# Side-chain swaps in a minibinder against an Hsp90 activator homologue

The target is a bacterial Activator of Hsp90 ATPase homologue 1/2-like C-terminal domain-containing protein.

Target sequence: MTERSIAHGSFTIERHYDAGPARVYRAFADPEQKKQWFGEGEPGTGVFDFREGGREYNTGKMGGDTYAFDCSFRDIVPDVRIVYSYEMHLNGQRISVSVASLEFRPEGAGTHLVVTEHGMFLDGLDTVEQRREGTEQLMDLLGGHLVKI

Starting minibinder sequence: SNPEMKKLVEELEKLAEKFIEVVREEKPDYELLKRQYEEIEVVLRKIKEETKDPEVKRSVDRIIKYYKEGEPANYAVIAQALLSLLSRLKKQ

Modelled complex:
Amino acid sequence: MTERSIAHGSFTIERHYDAGPARVYRAFADPEQKKQWFGEGEPGTGVFDFREGGREYNTGKMGGDTYAFDCSFRDIVPDVRIVYSYEMHLNGQRISVSVASLEFRPEGAGTHLVVTEHGMFLDGLDTVEQRREGTEQLMDLLGGHLVKI
Amino acid sequence: SNPEMKKLVEELEKLAEKFIEVVREEKPDYELLKRQYEEIEVVLRKIKEETKDPEVKRSVDRIIKYYKEGEPANYAVIAQALLSLLSRLKKQ
């Protein structure tokens, strides 16, 4: 018997990159760049329509499980911010719904990136702490990508 | 102000600067990076023992995980994680 629940959680993550805001923003906006650090997903199954009202859809497999990232872009100011809502699915079952924002703040020649998320984590299938930790790791992967380009 | 932590942060910063310079080379010397990382990890473990900040502890654990679970280790990712950790430590 599956116990139904909603756990609410929010977090803010900050990073400092030597790359300027336009370069950091483009790492999200350019599909060829984003797949280098965020992941490519299953070939032929993804959507990447980077515009207000556009969709990003991606799937991946981990340990026999299939995860899906289903994102809608809500507000985009080039080189400044991206606001989006998204769901995560595990084997076709929705496990969370979130709204999130990315702010690309100039800091000298570099960028102070601020990531915020507010989420609803469904039926104990994921937690805000696991989401925060995964997001921390993604921002480090982004940094590794930016260091090399 | 904790003078032991201040010394560890200064040591980490010096080691990280050298490490990041090598990471950014067109053809990095991976044997050198491995030796530099091993020295960095000693300091990271001391920082983890000394700090009372749970996020510093988690950040150290992430860096060590990136090194140990990489095949091979992704030194650029480690470099960014070190910069992030130093930024937080220097605000304390």
């Amino acid at each position: 018997m599956t116990e139904r629940s909603i756990a609410h959680g929010s977090f803010t993550i900050e990073r400092h990159y030597d790359a300027g805001p336009a370069r950091v923003y483009r790492a999200f906006a350019d599909p060829e760049q984003k797949k280098q650090w965020f992941g490519e997903g299953e070939p032929g199954t993804g959507v990447f329509d980077f515009r207000e009202g556009g969709r990003e859809y991606n799937t991946g497999k981990m340990g026999g499980d299939t995860y899906a990232f289903d994102c809608s872009f809500r507000d985009i100011v080039p080189d400044v911010r991206i606001v989006y809502s998204y769901e995560m699915h595990l084997n076709g079952q929705r496990i969370s719904v979130s709204v999130a924002s990315l702010e690309f703040r100039p800091e000298g020649a570099g960028t102070h990136l601020v990531v915020t998320e507010h989420g609803m984590f469904l039926d104990g299938l994921d937690t805000v702490e696991q989401r925060r930790e995964g997001t921390e790791q993604l921002m480090d992967l982004l940094g590794g990508h930016l260091v090399k380009i | 102000s904790n003078p032991e932590m201040k010394k560890l942060v200064e040591e980490l910063e010096k080691l990280a600067e050298k490490f990041i310079e090598v990471v950014r080379e067109e053809k990095p010397d991976y044997e050198l990076l491995k030796r530099q990382y091993e020295e960095i990890e000693v300091v990271l473990r001391k920082i983890k023992e000394e700090t009372k900040d749970p996020e510093v502890k988690r950040s150290v654990d992430r860096i060590i995980k990136y090194y140990k679970e990489g095949e091979p280790a992704n030194y650029a990712v480690i470099a960014q994680a070190l910069l992030s950790l130093l930024s937080r430590l220097k605000k304390q």

Every structure and binding change here comes from a model's prediction of the interface, not from measurement.

## A76G

What happens when A76, in the binder's fourth helix, becomes glycine?

A76G ranks worse than the starting sequence, which remains the template, meaning the best design so far and the basis for the next. Alanine rests against the target's G144, V147 and K148, whereas glycine only grazes G144 and V147. The methyl group probably fills a small space against this target helix.

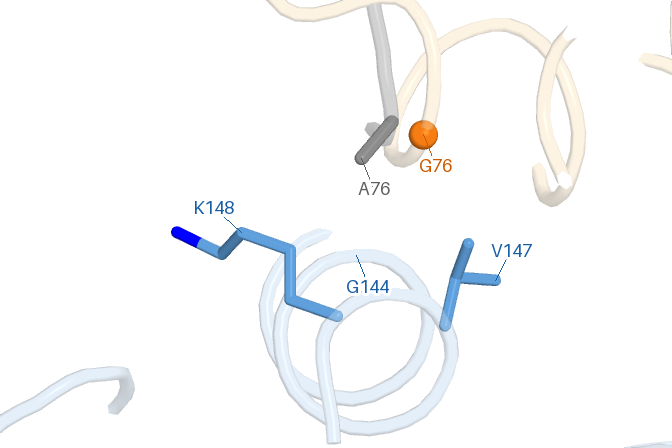
A76G beside target G144, V147 and K148, with the old side chain gray, the new one orange and target residues blue. The close-ups each come from a single predicted structure, whose polar contacts are dashed; the text goes by what most predictions agree on, which may be fewer bonds.

## V23L and E55T

How does the binder fare with V23L in its first helix and E55T in its third?

This design is expected to be a weaker binder. E55T removes a negative charge near target E136, but L23 loses the backbone hydrogen bond that V23 makes to target K148, and binder A76 also loses its packing there. The losses at K148 may outweigh any relief from repulsion.

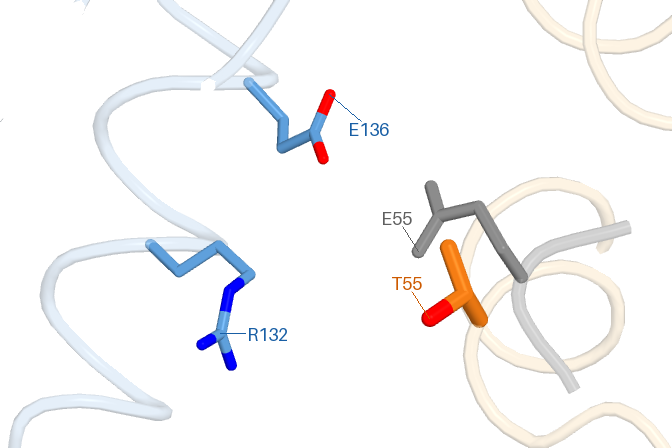
E55T with target R132 and E136.

## E55Y and S84E

What if E55Y is paired with S84E in the fourth helix?

The pair ranks about level with the template and is not kept. Y55 replaces the like-charge approach to target E136 with a hydrogen bond to target R15. E84 gives up serine's hydrogen bond to R15, instead lying against that residue and bonding to the backbone of target H16. These exchanges look favorable, so the contacts leave the tie unexplained.

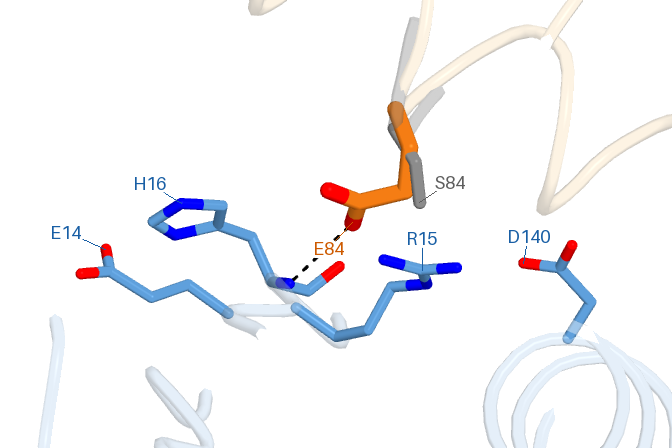
S84E with target E14, R15, H16 and D140.

## A81L

What does the larger side chain of A81L do in the fourth helix?

A81L scores far above the template and takes its place. Leucine, like alanine, only brushes target D140, so direct contact does not explain the gain.

Elsewhere, binder R24 and S84 gain hydrogen bonds to the backbones of target V147 and H16, respectively, and binder Q80 settles against V147. Binder E55 no longer sits close to target E136, while R24 loses its salt bridge to target D18 and A76 its packing on V147. Leucine may act indirectly by adjusting how the helix sits.

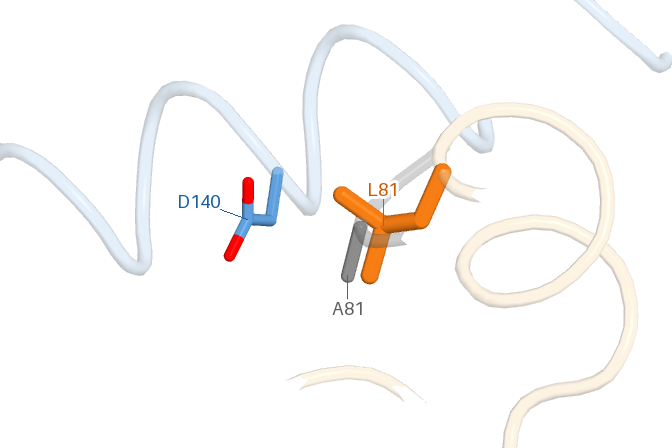
A81L with target D140.

## Q80E and L81V

How do the neighboring fourth-helix swaps Q80E and L81V compare with this template?

Together they rank far worse. E80 still lies against target Y17 and G143 but lacks glutamine's contact with target V147 and its hydrogen bond to the H16 backbone. V81 packs against target D140, yet binder S84 loses its own bond to H16, and binder R62 its salt bridge to target E133. Glutamate cannot donate a hydrogen bond as glutamine does, and valine favors helices less than leucine, so either swap could contribute.

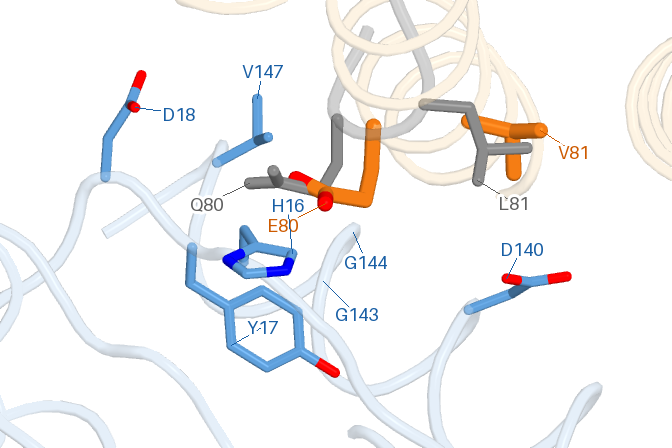
Q80E and L81V with target H16, Y17, D18, D140, G143, G144 and V147.

## V23M and E25I

What comes of V23M in the first helix and E25I in the loop after it?

Predicted binding is weaker. M23 reaches target V147 and K148 but loses the backbone hydrogen bond to K148, and I25 gives up glutamate's faint contact with that lysine. The added nonpolar contact apparently fails to repay the polar losses.

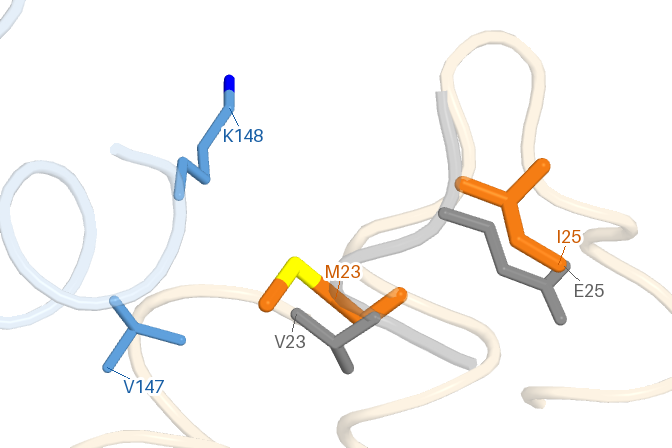
V23M and E25I with target V147 and K148.

## A76I

How does binder position 76 respond to the added bulk of A76I?

The design scores far below the template. Isoleucine adds target V147 to alanine's contacts with G144 and K148, but the neighboring binder V77 comes away from target L141. Since glycine also ranks worse here, the site seems sized for a methyl group, with a bulky branch propping the helices apart.

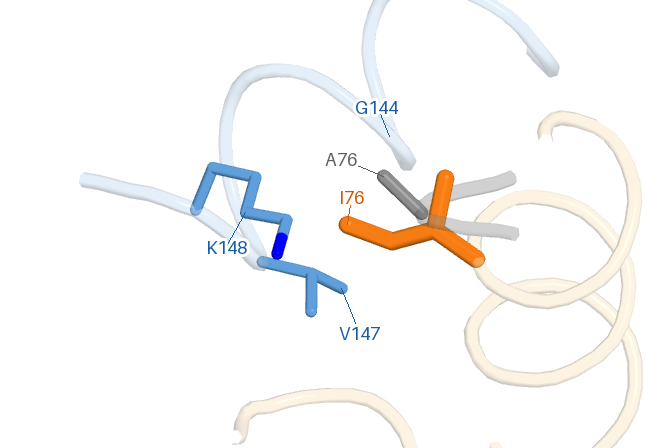
A76I with target G144, V147 and K148.

## Y66K

What is the effect of a positive charge from Y66K in the third helix?

Y66K is expected to be a weaker binder. Tyrosine leans on target D140 and hydrogen bonds to it, while lysine keeps the packing and forms a salt bridge. However, binder R62 loses its salt bridge to target E133, and binder V23 its backbone bond to target K148. A new charge pair can apparently cost more elsewhere than it gains locally.

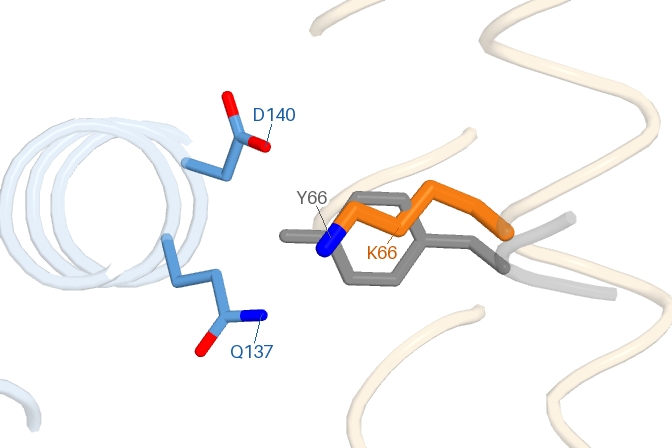
Y66K with target Q137 and D140.

## I20V and S84H

Where do I20V in the first helix and S84H in the fourth leave the design?

It ranks better, and both swaps enter the template. Position 20 has no lasting target contact with either side chain. H84 keeps the hydrogen bond to the backbone of target H16 and adds packing against target R15. Binder R24 regains its salt bridge to target D18, binder E25 gains a backbone hydrogen bond to target K148, and binder L81 closes in on target D140. The broad histidine ring is a plausible contributor, though this design does not separate the swaps.

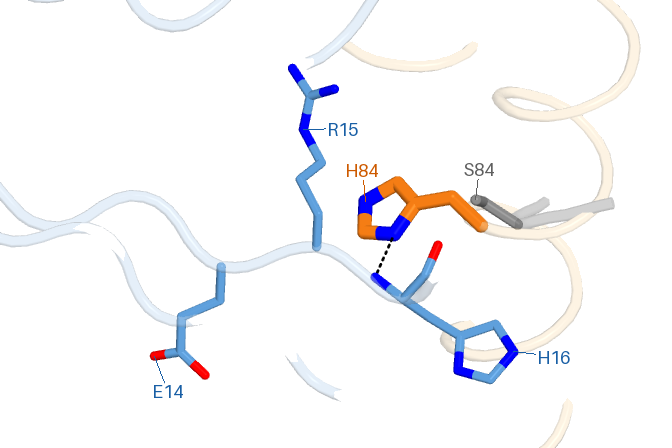
S84H with target E14, R15 and H16.

## Y66R and S87A

What follows from Y66R in the third helix together with S87A in the fourth?

A much weaker binder is predicted. R66 forms salt bridges with target E133 and D140 and lies against Q137, and binder K65 also pairs with E133. But A87 loses serine's contact with target H16, binder R24 and L83 let go of target D18, and binder E25 loses its bond to target K148. Extra charge pairing on the acidic helix seems a poor trade for contacts around the target's strand and loop.

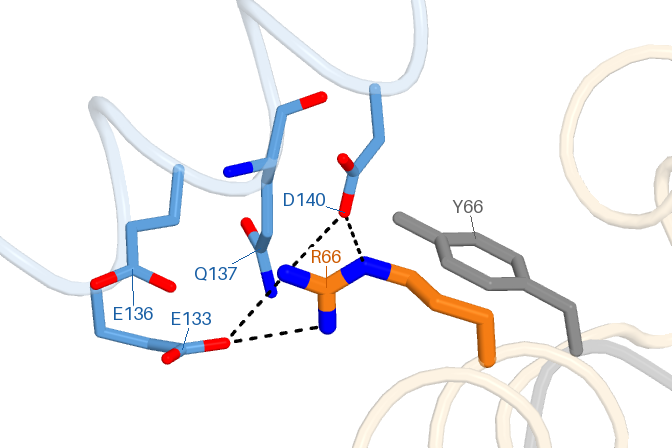
Y66R with target E133, E136, Q137 and D140.

## S87P

What about S87P alone, late in the fourth helix?

It ranks far worse than the template. The contact with target H16 disappears, as do the salt bridges from binder K91 to target E107 and from binder R24 to target D18. Proline lacks the backbone hydrogen needed for helical bonding, so it probably distorts this stretch.

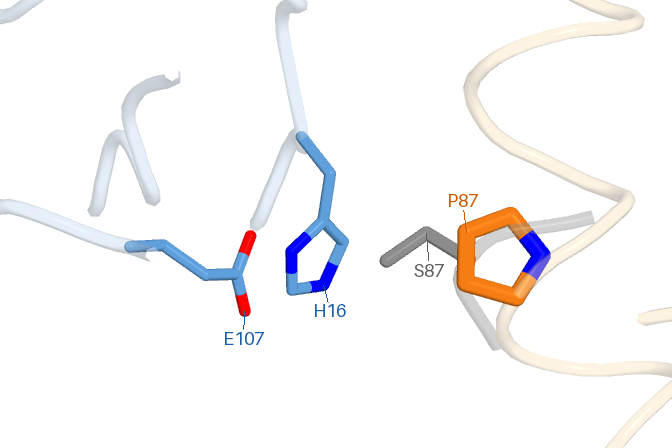
S87P with target H16 and E107.

## K27E and Q80G

How does the loop swap K27E perform alongside Q80G in the fourth helix?

This design scores above the template and replaces it. Neither residue at position 27 holds a contact with the target. G80 only skims target G143 and V147, giving up glutamine's packing there and on Y17, along with its bond to the H16 backbone. Binder H84 gains packing against target H16, while the links from binder R24 to target D18 and binder E25 to target K148 lapse.

The contacts, mostly losses, do not readily explain the gain. Glycine may let the helix seat more comfortably, but the charge reversal at position 27 could also matter.

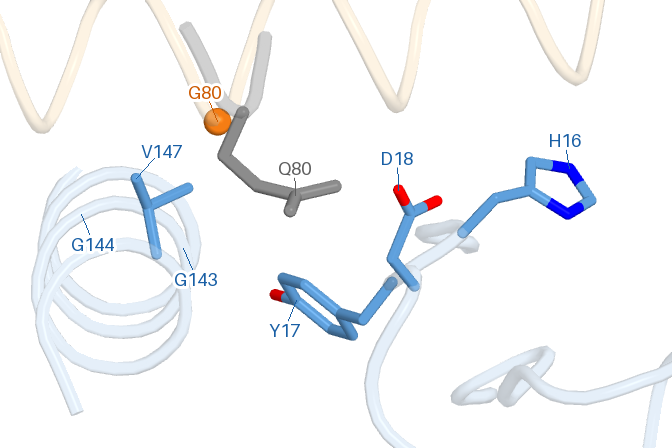
Q80G with target H16, Y17, D18, G143, G144 and V147.

## A79I and H84Q

What happens when the fourth helix takes both A79I and H84Q?

The design falls far below the template in the ranking. In the template, A79 sits against target V147, while H84 lies against target R15 and H16 and bonds to the H16 backbone. The swapped binder cannot be placed reliably on the target, so its contacts are unknown. Crowding at position 79 and loss of the ring at 84 are both possible causes.

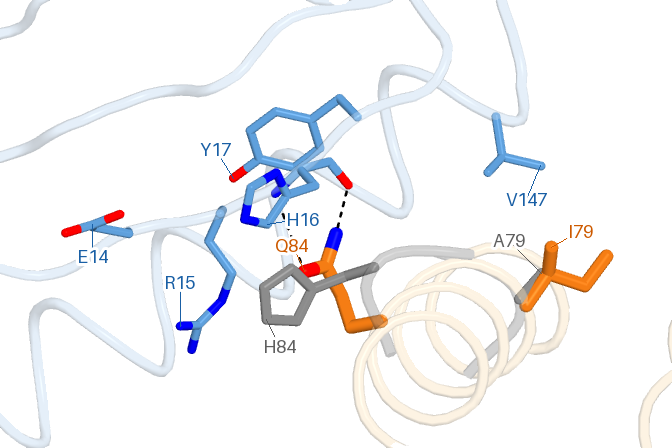
H84Q and A79I with target E14, R15, H16, Y17 and V147.

## R24L and Y66K

How does Y66K behave in company with R24L in the first helix?

The combination is expected to be a far weaker binder. It removes R24, which touches target V147 and hydrogen bonds to its backbone, and Y66, which packs and bonds with target D140. No dependable arrangement of the complex emerges. Leucine's side chain cannot supply arginine's hydrogen bond, but Y66K alone ranks worse on an earlier template, so the drop cannot be assigned to R24L alone.

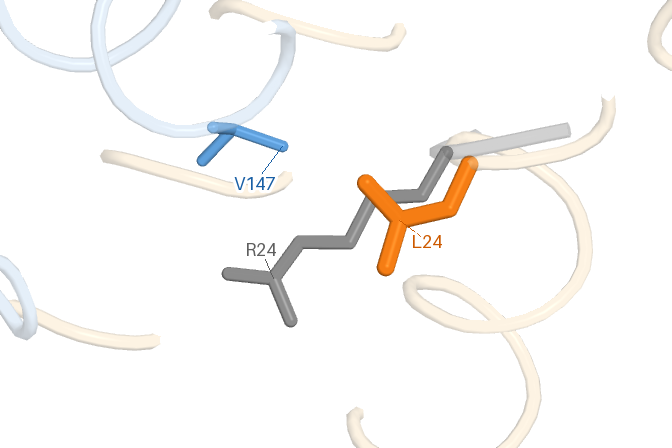
R24L with target V147, the variant laid onto the earlier design's pose.

## L81A and H84S

What if L81A and H84S restore the starting residues at these fourth-helix positions?

The design scores about the same, and the template keeps L81 and H84. A81 makes only glancing contact with target D140, while S84 retains the packing and backbone bond at target H16 but not the packing on R15. Binder R62 gains a salt bridge to target E136, and binder L83 loses contact with target D18.

Given the large earlier gain from A81L, leucine's value may depend on its neighbors, which now include G80. The two reversions could also offset each other.

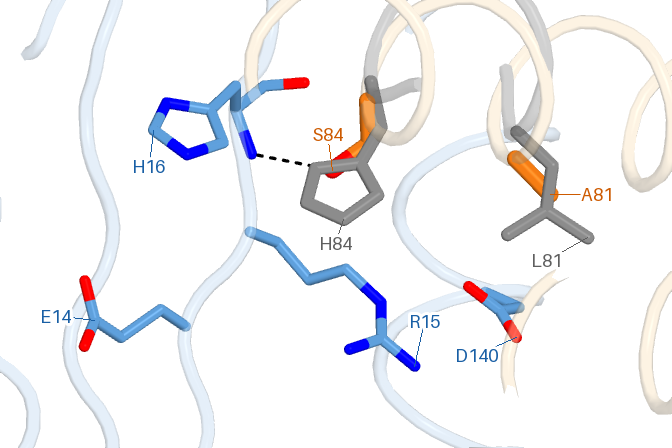
H84S and L81A with target E14, R15, H16 and D140.

## A79W

What does the aromatic ring of A79W bring to the fourth helix?

A79W ranks far worse. Tryptophan packs against target V147, as alanine does, and new contacts join binder V23, R24 and L83 to target V147, D18 and Y17, respectively. However, R24 loses its hydrogen bond to the V147 backbone. The ring may displace that arginine and disturb the fit despite the added contacts.

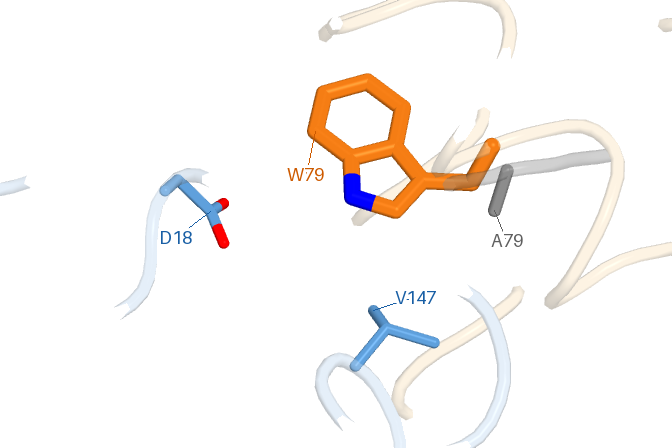
A79W with target D18 and V147.

## G80V

How does the fourth helix respond when G80V gives position 80 a side chain again?

G80V is expected to be a much weaker binder. Valine presses against target V147, which glycine only skims, but binder R24 and A79 lose their packing on that residue, and binder R62 loses its salt bridge to target E133. Valine branches close to the backbone and may act as a wedge where the flexible glutamine of earlier templates can bend aside.

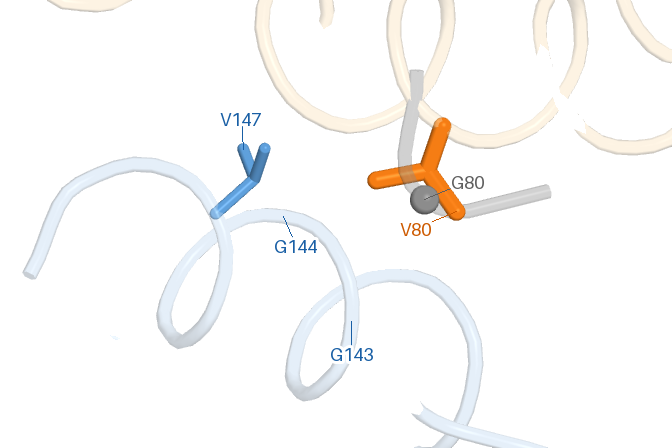
G80V with target G143, G144 and V147.

## I20V, K27E, Q80G, A81L and S84H together

The best design overall is the template established by K27E and Q80G, which also carries I20V, A81L and S84H. It ranks far better than the start, and its interface is predicted with confidence.

Final sequence: SNPEMKKLVEELEKLAEKFVEVVREEEPDYELLKRQYEEIEVVLRKIKEETKDPEVKRSVDRIIKYYKEGEPANYAVIAGLLLHLLSRLKKQ

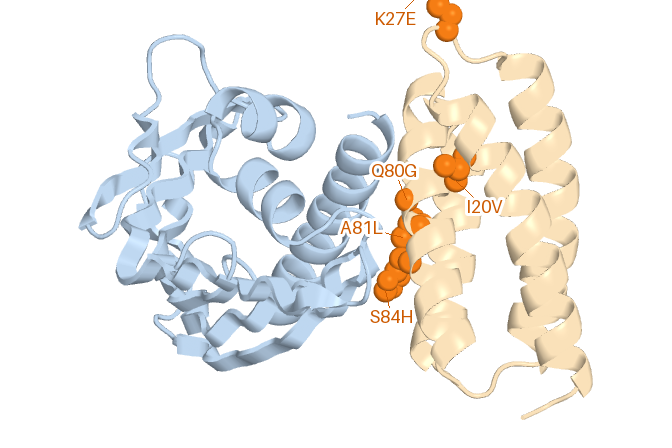
The whole final complex, with the target pale blue, the binder pale orange and side chains that differ from the start as orange spheres.

What does this target want from a binder?

The predictions favor a fourth helix that presents small residues to the target helix around G143, G144 and V147: alanine at binder positions 76 and 79, and glycine at 80. Beside them, nonpolar V77 meets target D140 and L141, and L81 meets D140, although leucine's advantage seems to depend on context. Along the target's strands, they favor a hydrogen bond from histidine or serine at binder position 84 to the H16 backbone, with binder S87 against H16 and binder K91 paired with target E107.

On the flanks, the favored design keeps the backbone bond from binder V23 to target K148 and the bond from binder R24 to the target's V147 backbone. Binder R62 pairs with the acidic target residues E133 and D140, and tyrosine is preferred to lysine at binder position 66.

The predictions disfavor glycine at binder position 76, bulk at 76 or 79, valine at 80 and proline at 87. They also argue against adding a salt bridge or nonpolar contact at the expense of the surrounding fit.